A binder for this site on a bacterial NUDIX domain-containing protein had to cover a stretch of β-strands and adjoining loops where nonpolar side chains lie beside acidic and other polar ones. The chemical problem was to shield the nonpolar surface from water without leaving nearby charges buried and unpaired.

Target sequence: MPMSDYMRDLRAKLGTTVVEIPTVSVLTFDDQRRVLLVRHAEGNDWTTPGGMIEPYETPSNAAVREMWEETGLHVALTHIVGVFGGDLCASTYSNGDKVSWVSTVFAADILGGTLKPDGEETLAVRYFDRTELDAVRCKPHVRLFLDAGYSRQPRAHFQQTTWAPPSLHTSNIQ

Starting minibinder, 63 residues: SEEEERLEERFQEARRRVRRLAARGGADPEKLSELARLYTRVMEGELTDELLDEIFAVIDALA

Computed backbone of the complex, before any changes:
Amino acid sequence: MPMSDYMRDLRAKLGTTVVEIPTVSVLTFDDQRRVLLVRHAEGNDWTTPGGMIEPYETPSNAAVREMWEETGLHVALTHIVGVFGGDLCASTYSNGDKVSWVSTVFAADILGGTLKPDGEETLAVRYFDRTELDAVRCKPHVRLFLDAGYSRQPRAHFQQTTWAPPSLHTSNIQ
Amino acid sequence: SEEEERLEERFQEARRRVRRLAARGGADPEKLSELARLYTRVMEGELTDELLDEIFAVIDALA
């Protein structure tokens, strides 16, 4: 998945410093509850299909587009699995570029298409049984997204809040 | 309600059929785009026998 003109312009101005970007990811499961993952050339780790939401693009359009671009599959989205970010949702590329990202994770049904990697940024696509995942190298966020995707919870997931307002001692103003 | 549960089960059956057809490959891209648009209507809250009839008709045409 080549760097967009938008991101190229940002890097020309910012260098390698961390940028926060909006992304999408897509989970599809087959009849045996195996999940589709892709292996990117950058980093050579398995990850969920997905990528950056382009300027003015809706998250739903980005999800369908990224799935098609990376895997050749035409999908229909069924629901939002969750929204995720933080330390597990970050990367440093080999050129030193740093990204932190928010991902809206969708579940989808495959309608058609021919499963194949794009051959440039995506080197492989494969279904994984849940038990196989311990034996392959995945990006840090993959387990987080898959735990949510395998959940039977009907509501979209989000990570537990740990931030709280500072305790102010209001009774001292009497 | 019983009616909402019945309609949901019809949609789940449509999803199962689509998954089996997708595994075959070779489907007409224009029909897949039509199916995707009908899926979107369901996801936006339209779940009726009339919409499901349209969905199954597209599925039958893909079969």

All structures and binding effects described here were predicted by computation, with no experimental measurement.

The starting design met the site with two helices. From helix 1, R15 and R19 formed salt bridges with target D109 and D31, respectively, V18 lay against target L111, and A22 touched target I110 and L111. From helix 2, L32 and L35 also met target L111, Y39 covered target A76, D109 and L111 and hydrogen-bonded to D109, and M43 rested on target T78. Each mutant was made from, and compared with, the current lead, initially this design. All mutations were in the binder.

## Mutant 1: L35→M

L35→M, in helix 2, was expected to hurt binding and was not kept. Methionine touched target L111 just as leucine had, so the contacts did not explain the difference. A branched, less flexible side chain may have fitted this space better.

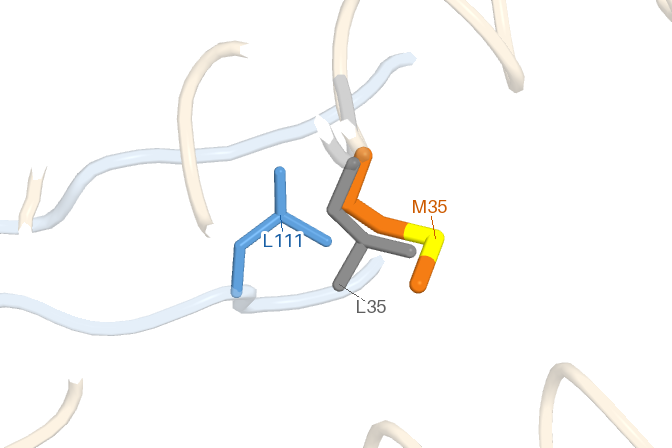
L35→M beside target L111, with the old side chain gray, the new one orange and target residues blue, as in all close-ups. Only one of the repeated predictions is pictured each time, with dashes for its possible hydrogen bonds; a bond that most other predictions lack is treated as absent in the text.

## Mutant 2: R15→K

In helix 1, R15→K was expected to hurt greatly and was discarded. Arginine had paired with target D109, whereas the lysine mutant could not be placed reliably on the target. Positive charge alone was apparently insufficient, perhaps because lysine lacks arginine's broad, flat hydrogen-bonding group.

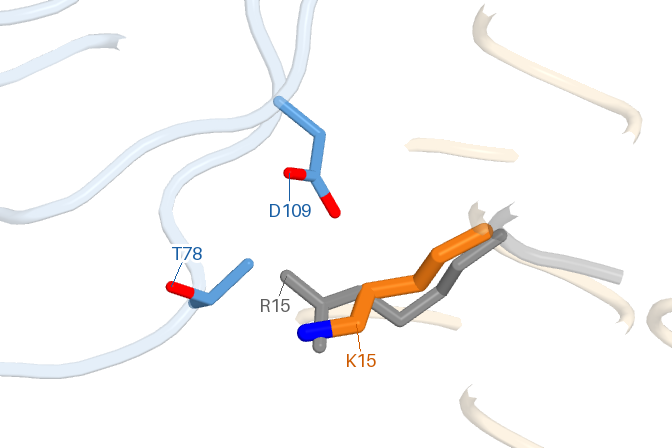
R15→K with target T78 and D109.

## Mutant 3: R15→E and L32→K

Together, R15→E and L32→K were expected to hurt severely, and neither was kept. The model gave no dependable binding arrangement. Glutamate in helix 1 could have repelled the former salt-bridge partner, target D109, while lysine in helix 2 put a charge where leucine had met target L111. Their separate effects were unresolved.

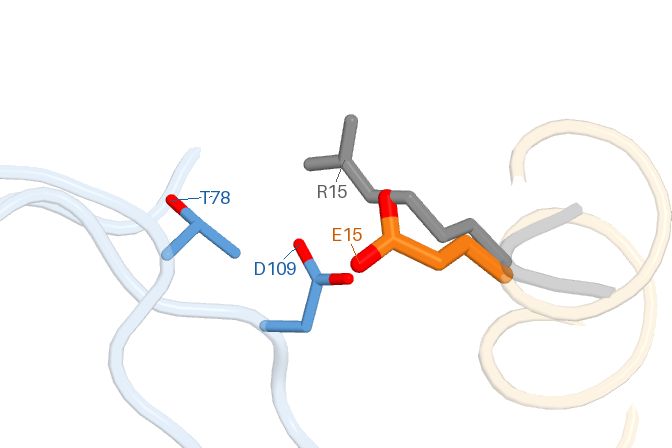
R15→E near target T78 and D109, with the mutant laid onto the earlier design's pose.

## Mutant 4: P29→D and A36→V

P29→D with A36→V, both in helix 2, was expected to help, and this mutant became the current lead. Position 29 made no lasting target contact with either residue. A36 had only grazed target H74 and L111, whereas the larger valine sat against L111. Better nonpolar filling was a plausible explanation, although neither mutation was tested alone.

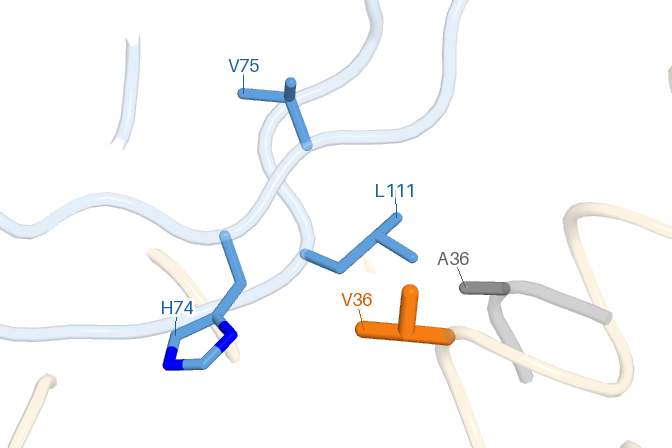
A36→V with target H74, V75 and L111.

## Mutant 5: L35→M

On the new lead, L35→M was expected to hurt badly, so leucine stayed. L35 had only brushed target L111 in this background, yet the methionine mutant had no reliable placement. So light a contact hardly explained the loss; leucine may also have supported the binder's own core.

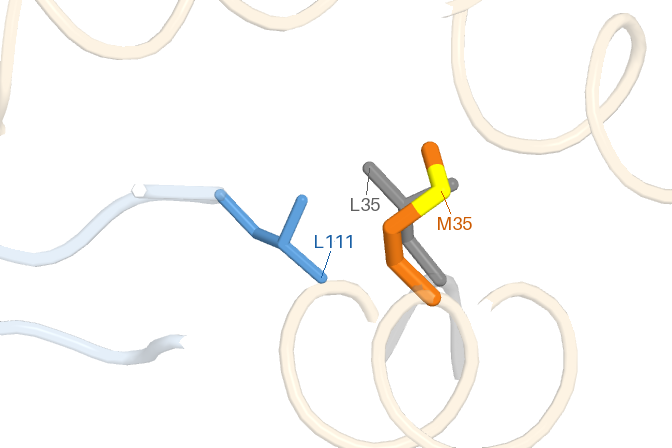
L35→M in the V36 background, beside target L111.

## Mutant 6: M43→Y

M43→Y, farther along helix 2, was expected to help and was carried forward. Methionine had touched target L77 and T78. Tyrosine kept T78, lay against target D109 and hydrogen-bonded to it, suggesting that a ring tipped with a hydroxyl suited this partly polar edge.

Elsewhere, binder D29 gained contact and a hydrogen bond with target H74, and L35 settled against target L111. Binder R19 lost its packing against target D31, as did A22 against target I110 and L111.

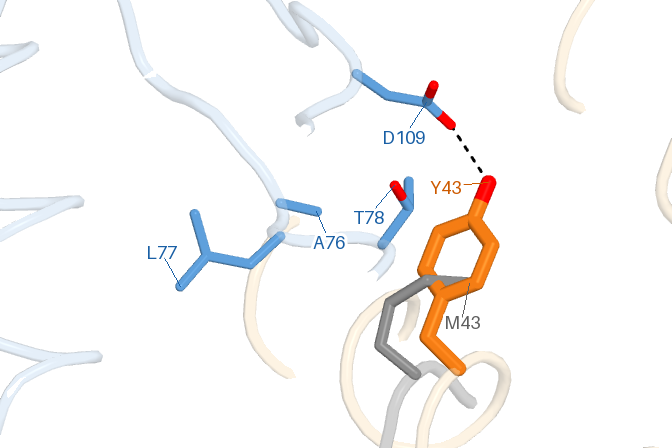
M43→Y with target A76, L77, T78 and D109.

## Mutant 7: A27→G

The loop mutation A27→G was expected to help and joined the lead. Alanine had scarcely reached target G113, and glycine made no persistent contact. Binder Y43 also stopped packing against target D109. The contacts offered no explanation for the gain, though glycine's backbone freedom may have eased the turn between the helices.

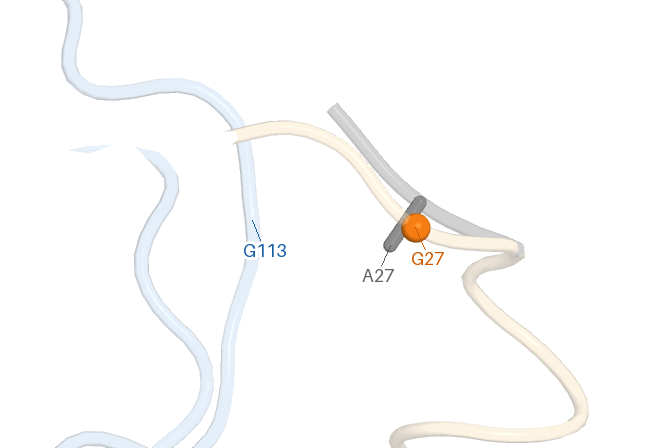
A27→G near target G113.

## Mutant 8: R15→H

R15→H was expected to leave binding about unchanged, and the lead retained arginine. Histidine lay against target D109 without the salt bridge, while binder Y43 gained contact with target A76. Given the lysine result, a sizeable, flat, nitrogen-bearing group may have mattered more here than charge itself.

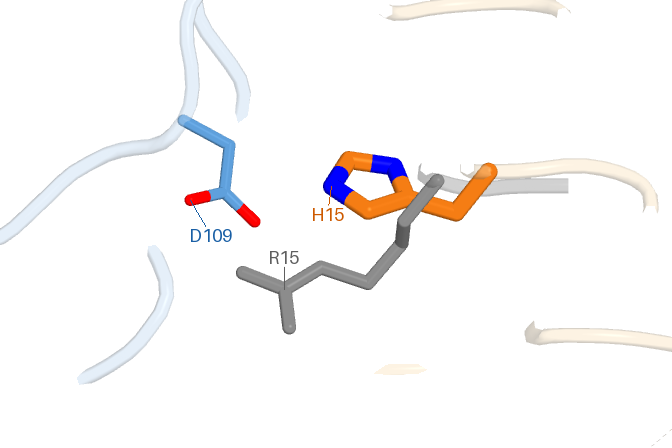
R15→H beside target D109.

## Mutant 9: R15→N

R15→N was expected to hurt considerably and was dropped. The salt bridge to target D109 disappeared, asparagine found no stable partner, and binder Y39 lost contact with target A76. Asparagine was probably too small to cover the aspartate as arginine and histidine had.

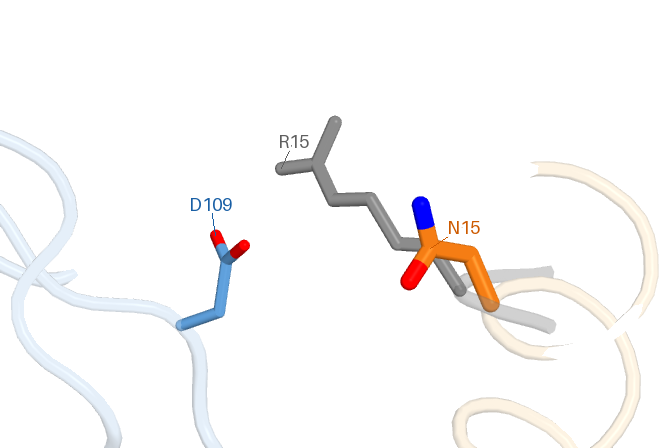
R15→N with target D109.

## Mutant 10: E13→Q

For E13→Q, in helix 1, little or no effect was expected, and it was not adopted. Neither side chain engaged the target consistently, so removing this negative charge probably left the interface undisturbed.

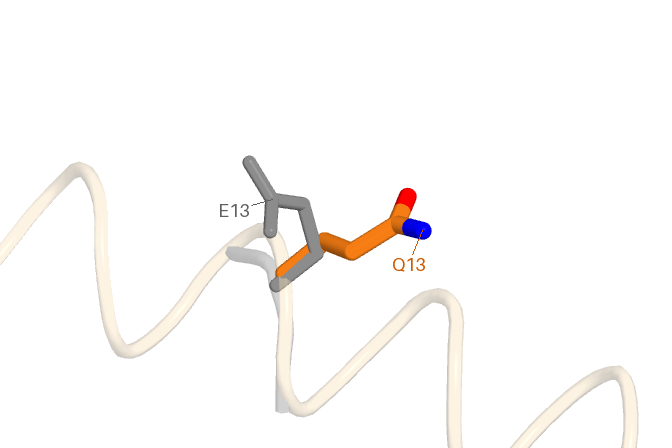
E13→Q, with no target residue close enough to be drawn.

## Mutant 11: V18→F and L32→Q

The combination of V18→F and L32→Q was expected to hurt sharply and was set aside. V18 had rested on target L111, and L32 by now on target H74 and G112, but the mutant's position on the target was uncertain. Phenylalanine may have crowded the interface, glutamine may have weakened nonpolar packing, or both.

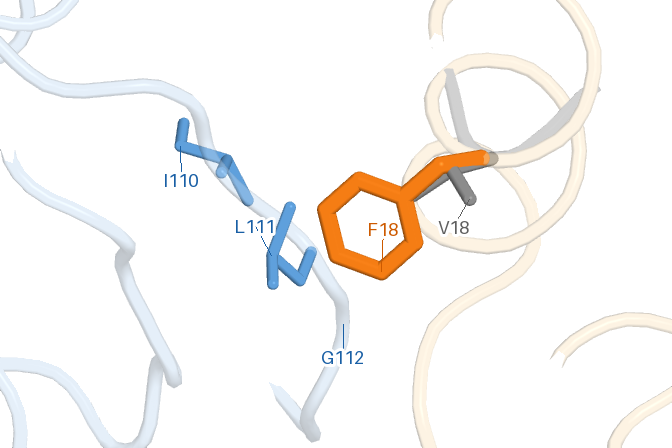
V18→F near target I110, L111 and G112, with the mutant laid onto the earlier design's pose.

## Mutant 12: R37→A and Y39→F

Two helix 2 mutations, R37→A and Y39→F, were together expected to help, and both entered the lead. Position 37 had no regular target contact before or after. Both aromatic residues at 39 covered target A76 and L111, and tyrosine's original hydrogen bond to target D109 was already absent. Removing an unpaired hydroxyl may have suited this nonpolar patch, but a contribution from alanine could not be excluded.

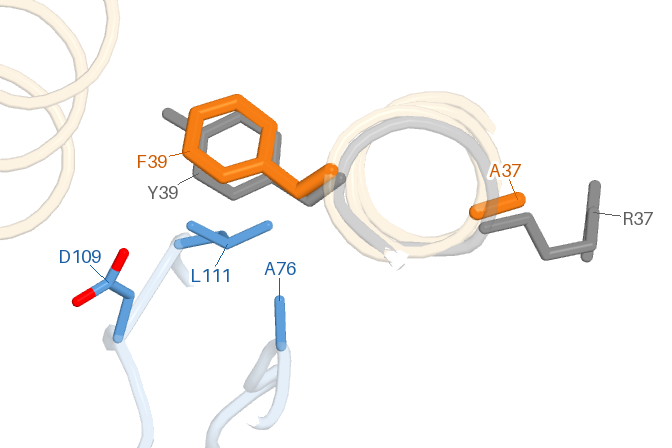
Y39→F and R37→A with target A76, D109 and L111.

## Mutant 13: F39→L

F39→L was expected to hurt markedly, so phenylalanine remained. The ring had spanned target A76 and L111; with leucine, no trustworthy complex emerged. Because leucine is also hydrophobic, the result suggested a need for the reach and flat face shared by phenylalanine and tyrosine.

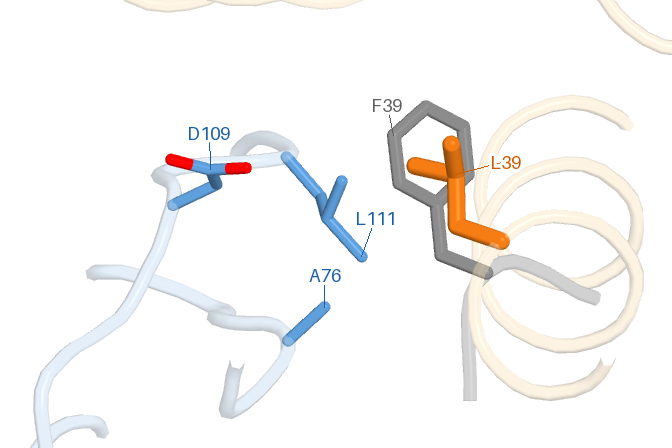
F39→L with target A76, D109 and L111.

## Mutant 14: R19→W and F39→Y

Pairing R19→W with F39→Y was expected to hurt substantially, and both were rejected. In the lead, R19 again lay against target D31 and formed a salt bridge with it; tryptophan preserved only the packing. Y39 kept the ring contacts with target A76 and L111, while binder V36 and Y43 gained packing against target A76 and D109, respectively. The lost salt bridge was a likely cause, since earlier leads had accommodated Y39, but the mutations were not separated.

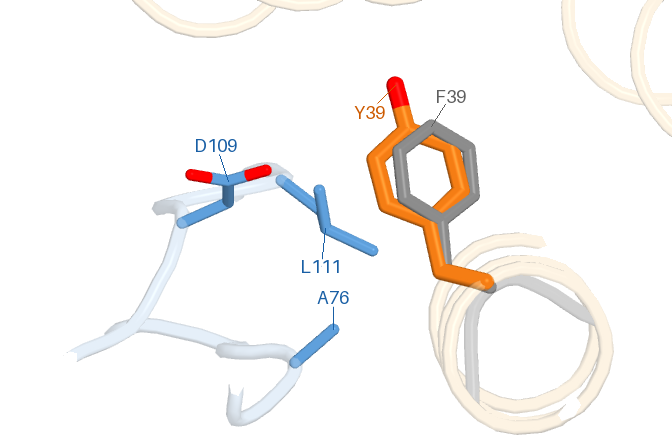
F39→Y with target A76, D109 and L111.

## Mutant 15: D29→H and Y43→M

D29→H combined with Y43→M was expected to hurt, leaving the lead unchanged. Histidine preserved both the contact and the hydrogen bond with target H74. Methionine still touched target T78 but gave up the hydrogen bond to target D109. That loss agreed with mutant 6, although histidine might have contributed.

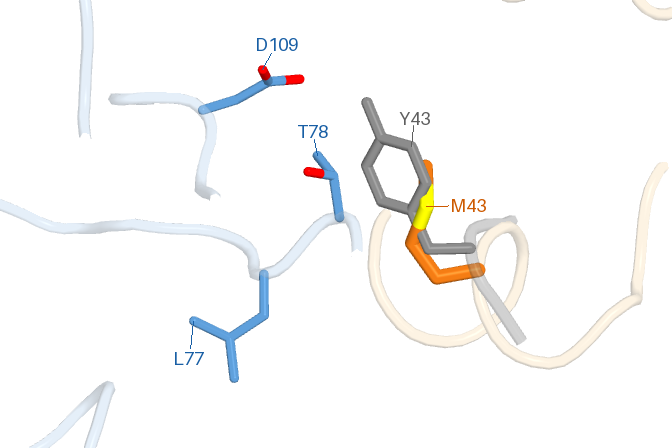
Y43→M with target L77, T78 and D109.

## Mutant 16: V18→K and R19→E

The helix 1 mutations V18→K and R19→E were jointly expected to hurt heavily and went no further. No convincing placement was found. Lysine introduced a charge where valine had met target L111, and glutamate replaced the salt-bridge partner of target D31 with a like charge. Either could have destabilized the complex.

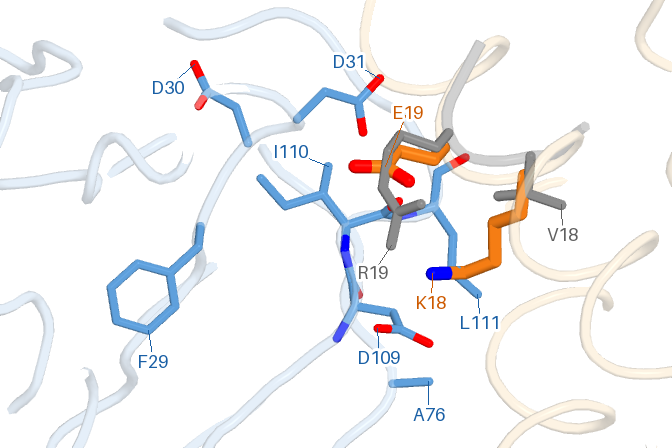
V18→K and R19→E near target F29, D30, D31, A76, D109, I110 and L111, with the mutant laid onto the earlier design's pose.

## Mutant 17: Y43→G

Y43→G was expected to hurt a great deal and was not retained. Glycine lost both the contact with target T78 and the hydrogen bond to target D109, and binder V36 lost contact with target H74. Methionine had at least covered T78, so the series suggested that both bulk and the hydroxyl contributed. Glycine may also have loosened the helix.

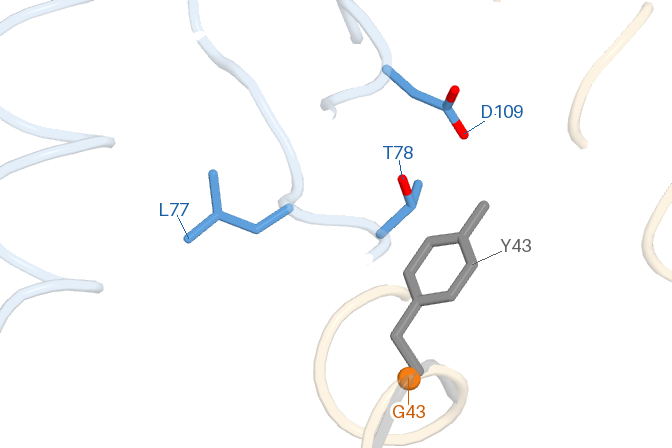
Y43→G with target L77, T78 and D109.

## Mutant 18: A22→N

A22→N, in helix 1, was expected to hurt strongly and was left out. Alanine had regained its fit against target I110 and L111. Asparagine still touched I110 and hydrogen-bonded to the backbone of target I110 and G112, but lost L111. The new bonds apparently did not repay the lost packing and the cost of burying a larger, polar group.

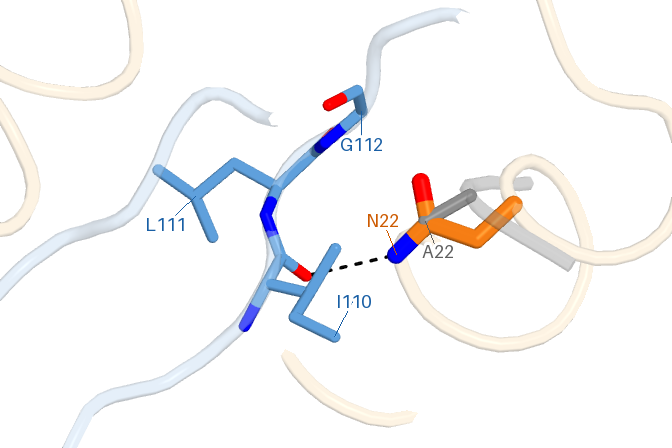
A22→N with target I110, L111 and G112.

## The final design and the site's preferences

Mutant 12 was the best design overall, carrying A27→G, P29→D, A36→V, R37→A, Y39→F and M43→Y. It was predicted to bind far better than the starting design, and its interface was modelled with confidence.

Final sequence: SEEEERLEERFQEARRRVRRLAARGGGDDEKLSELVALFTRVYEGELTDELLDEIFAVIDALA

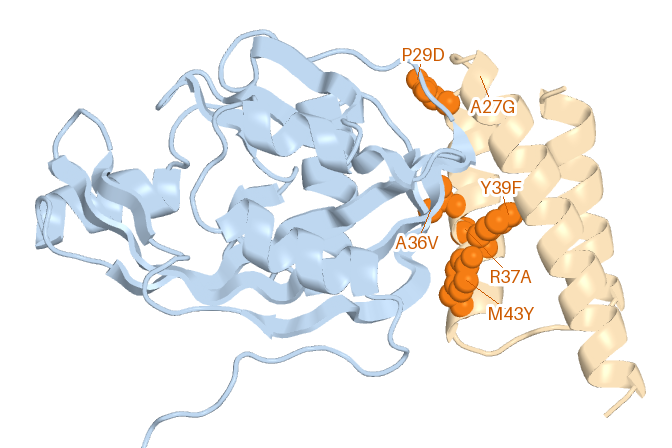
The final complex, with the target pale blue, the binder pale orange and side chains that differ from the start shown as orange spheres.

The predictions favored a nonpolar cluster around target L111, built from binder V18, A22, L35, V36 and F39. Position 22 suited a small side chain, 35 preferred leucine to methionine, and 39 called for an aromatic ring, possibly phenylalanine over tyrosine. Binder V36 and L32 extended this cover to target H74, with V36 also reaching target V75 and L32 reaching target G112. The evidence for 18, 32 and 36 came only from paired mutations.

Around that cluster, the predictions favored polar partners for the target's aspartates: arginine or histidine at binder 15 and tyrosine at 43 for D109, and probably arginine at 19 for D31. Binder D29 hydrogen-bonded to target H74. Glycine was preferred at loop position 27, next to a backbone hydrogen bond between binder G26 and target G113.

The predictions argued against lysine or asparagine at binder 15, asparagine at 22, methionine at 35, leucine at 39 and glycine at 43. Less directly, they also warned against acidic residues facing the target's aspartates, bulky or charged residues at 18, and polar residues at 32.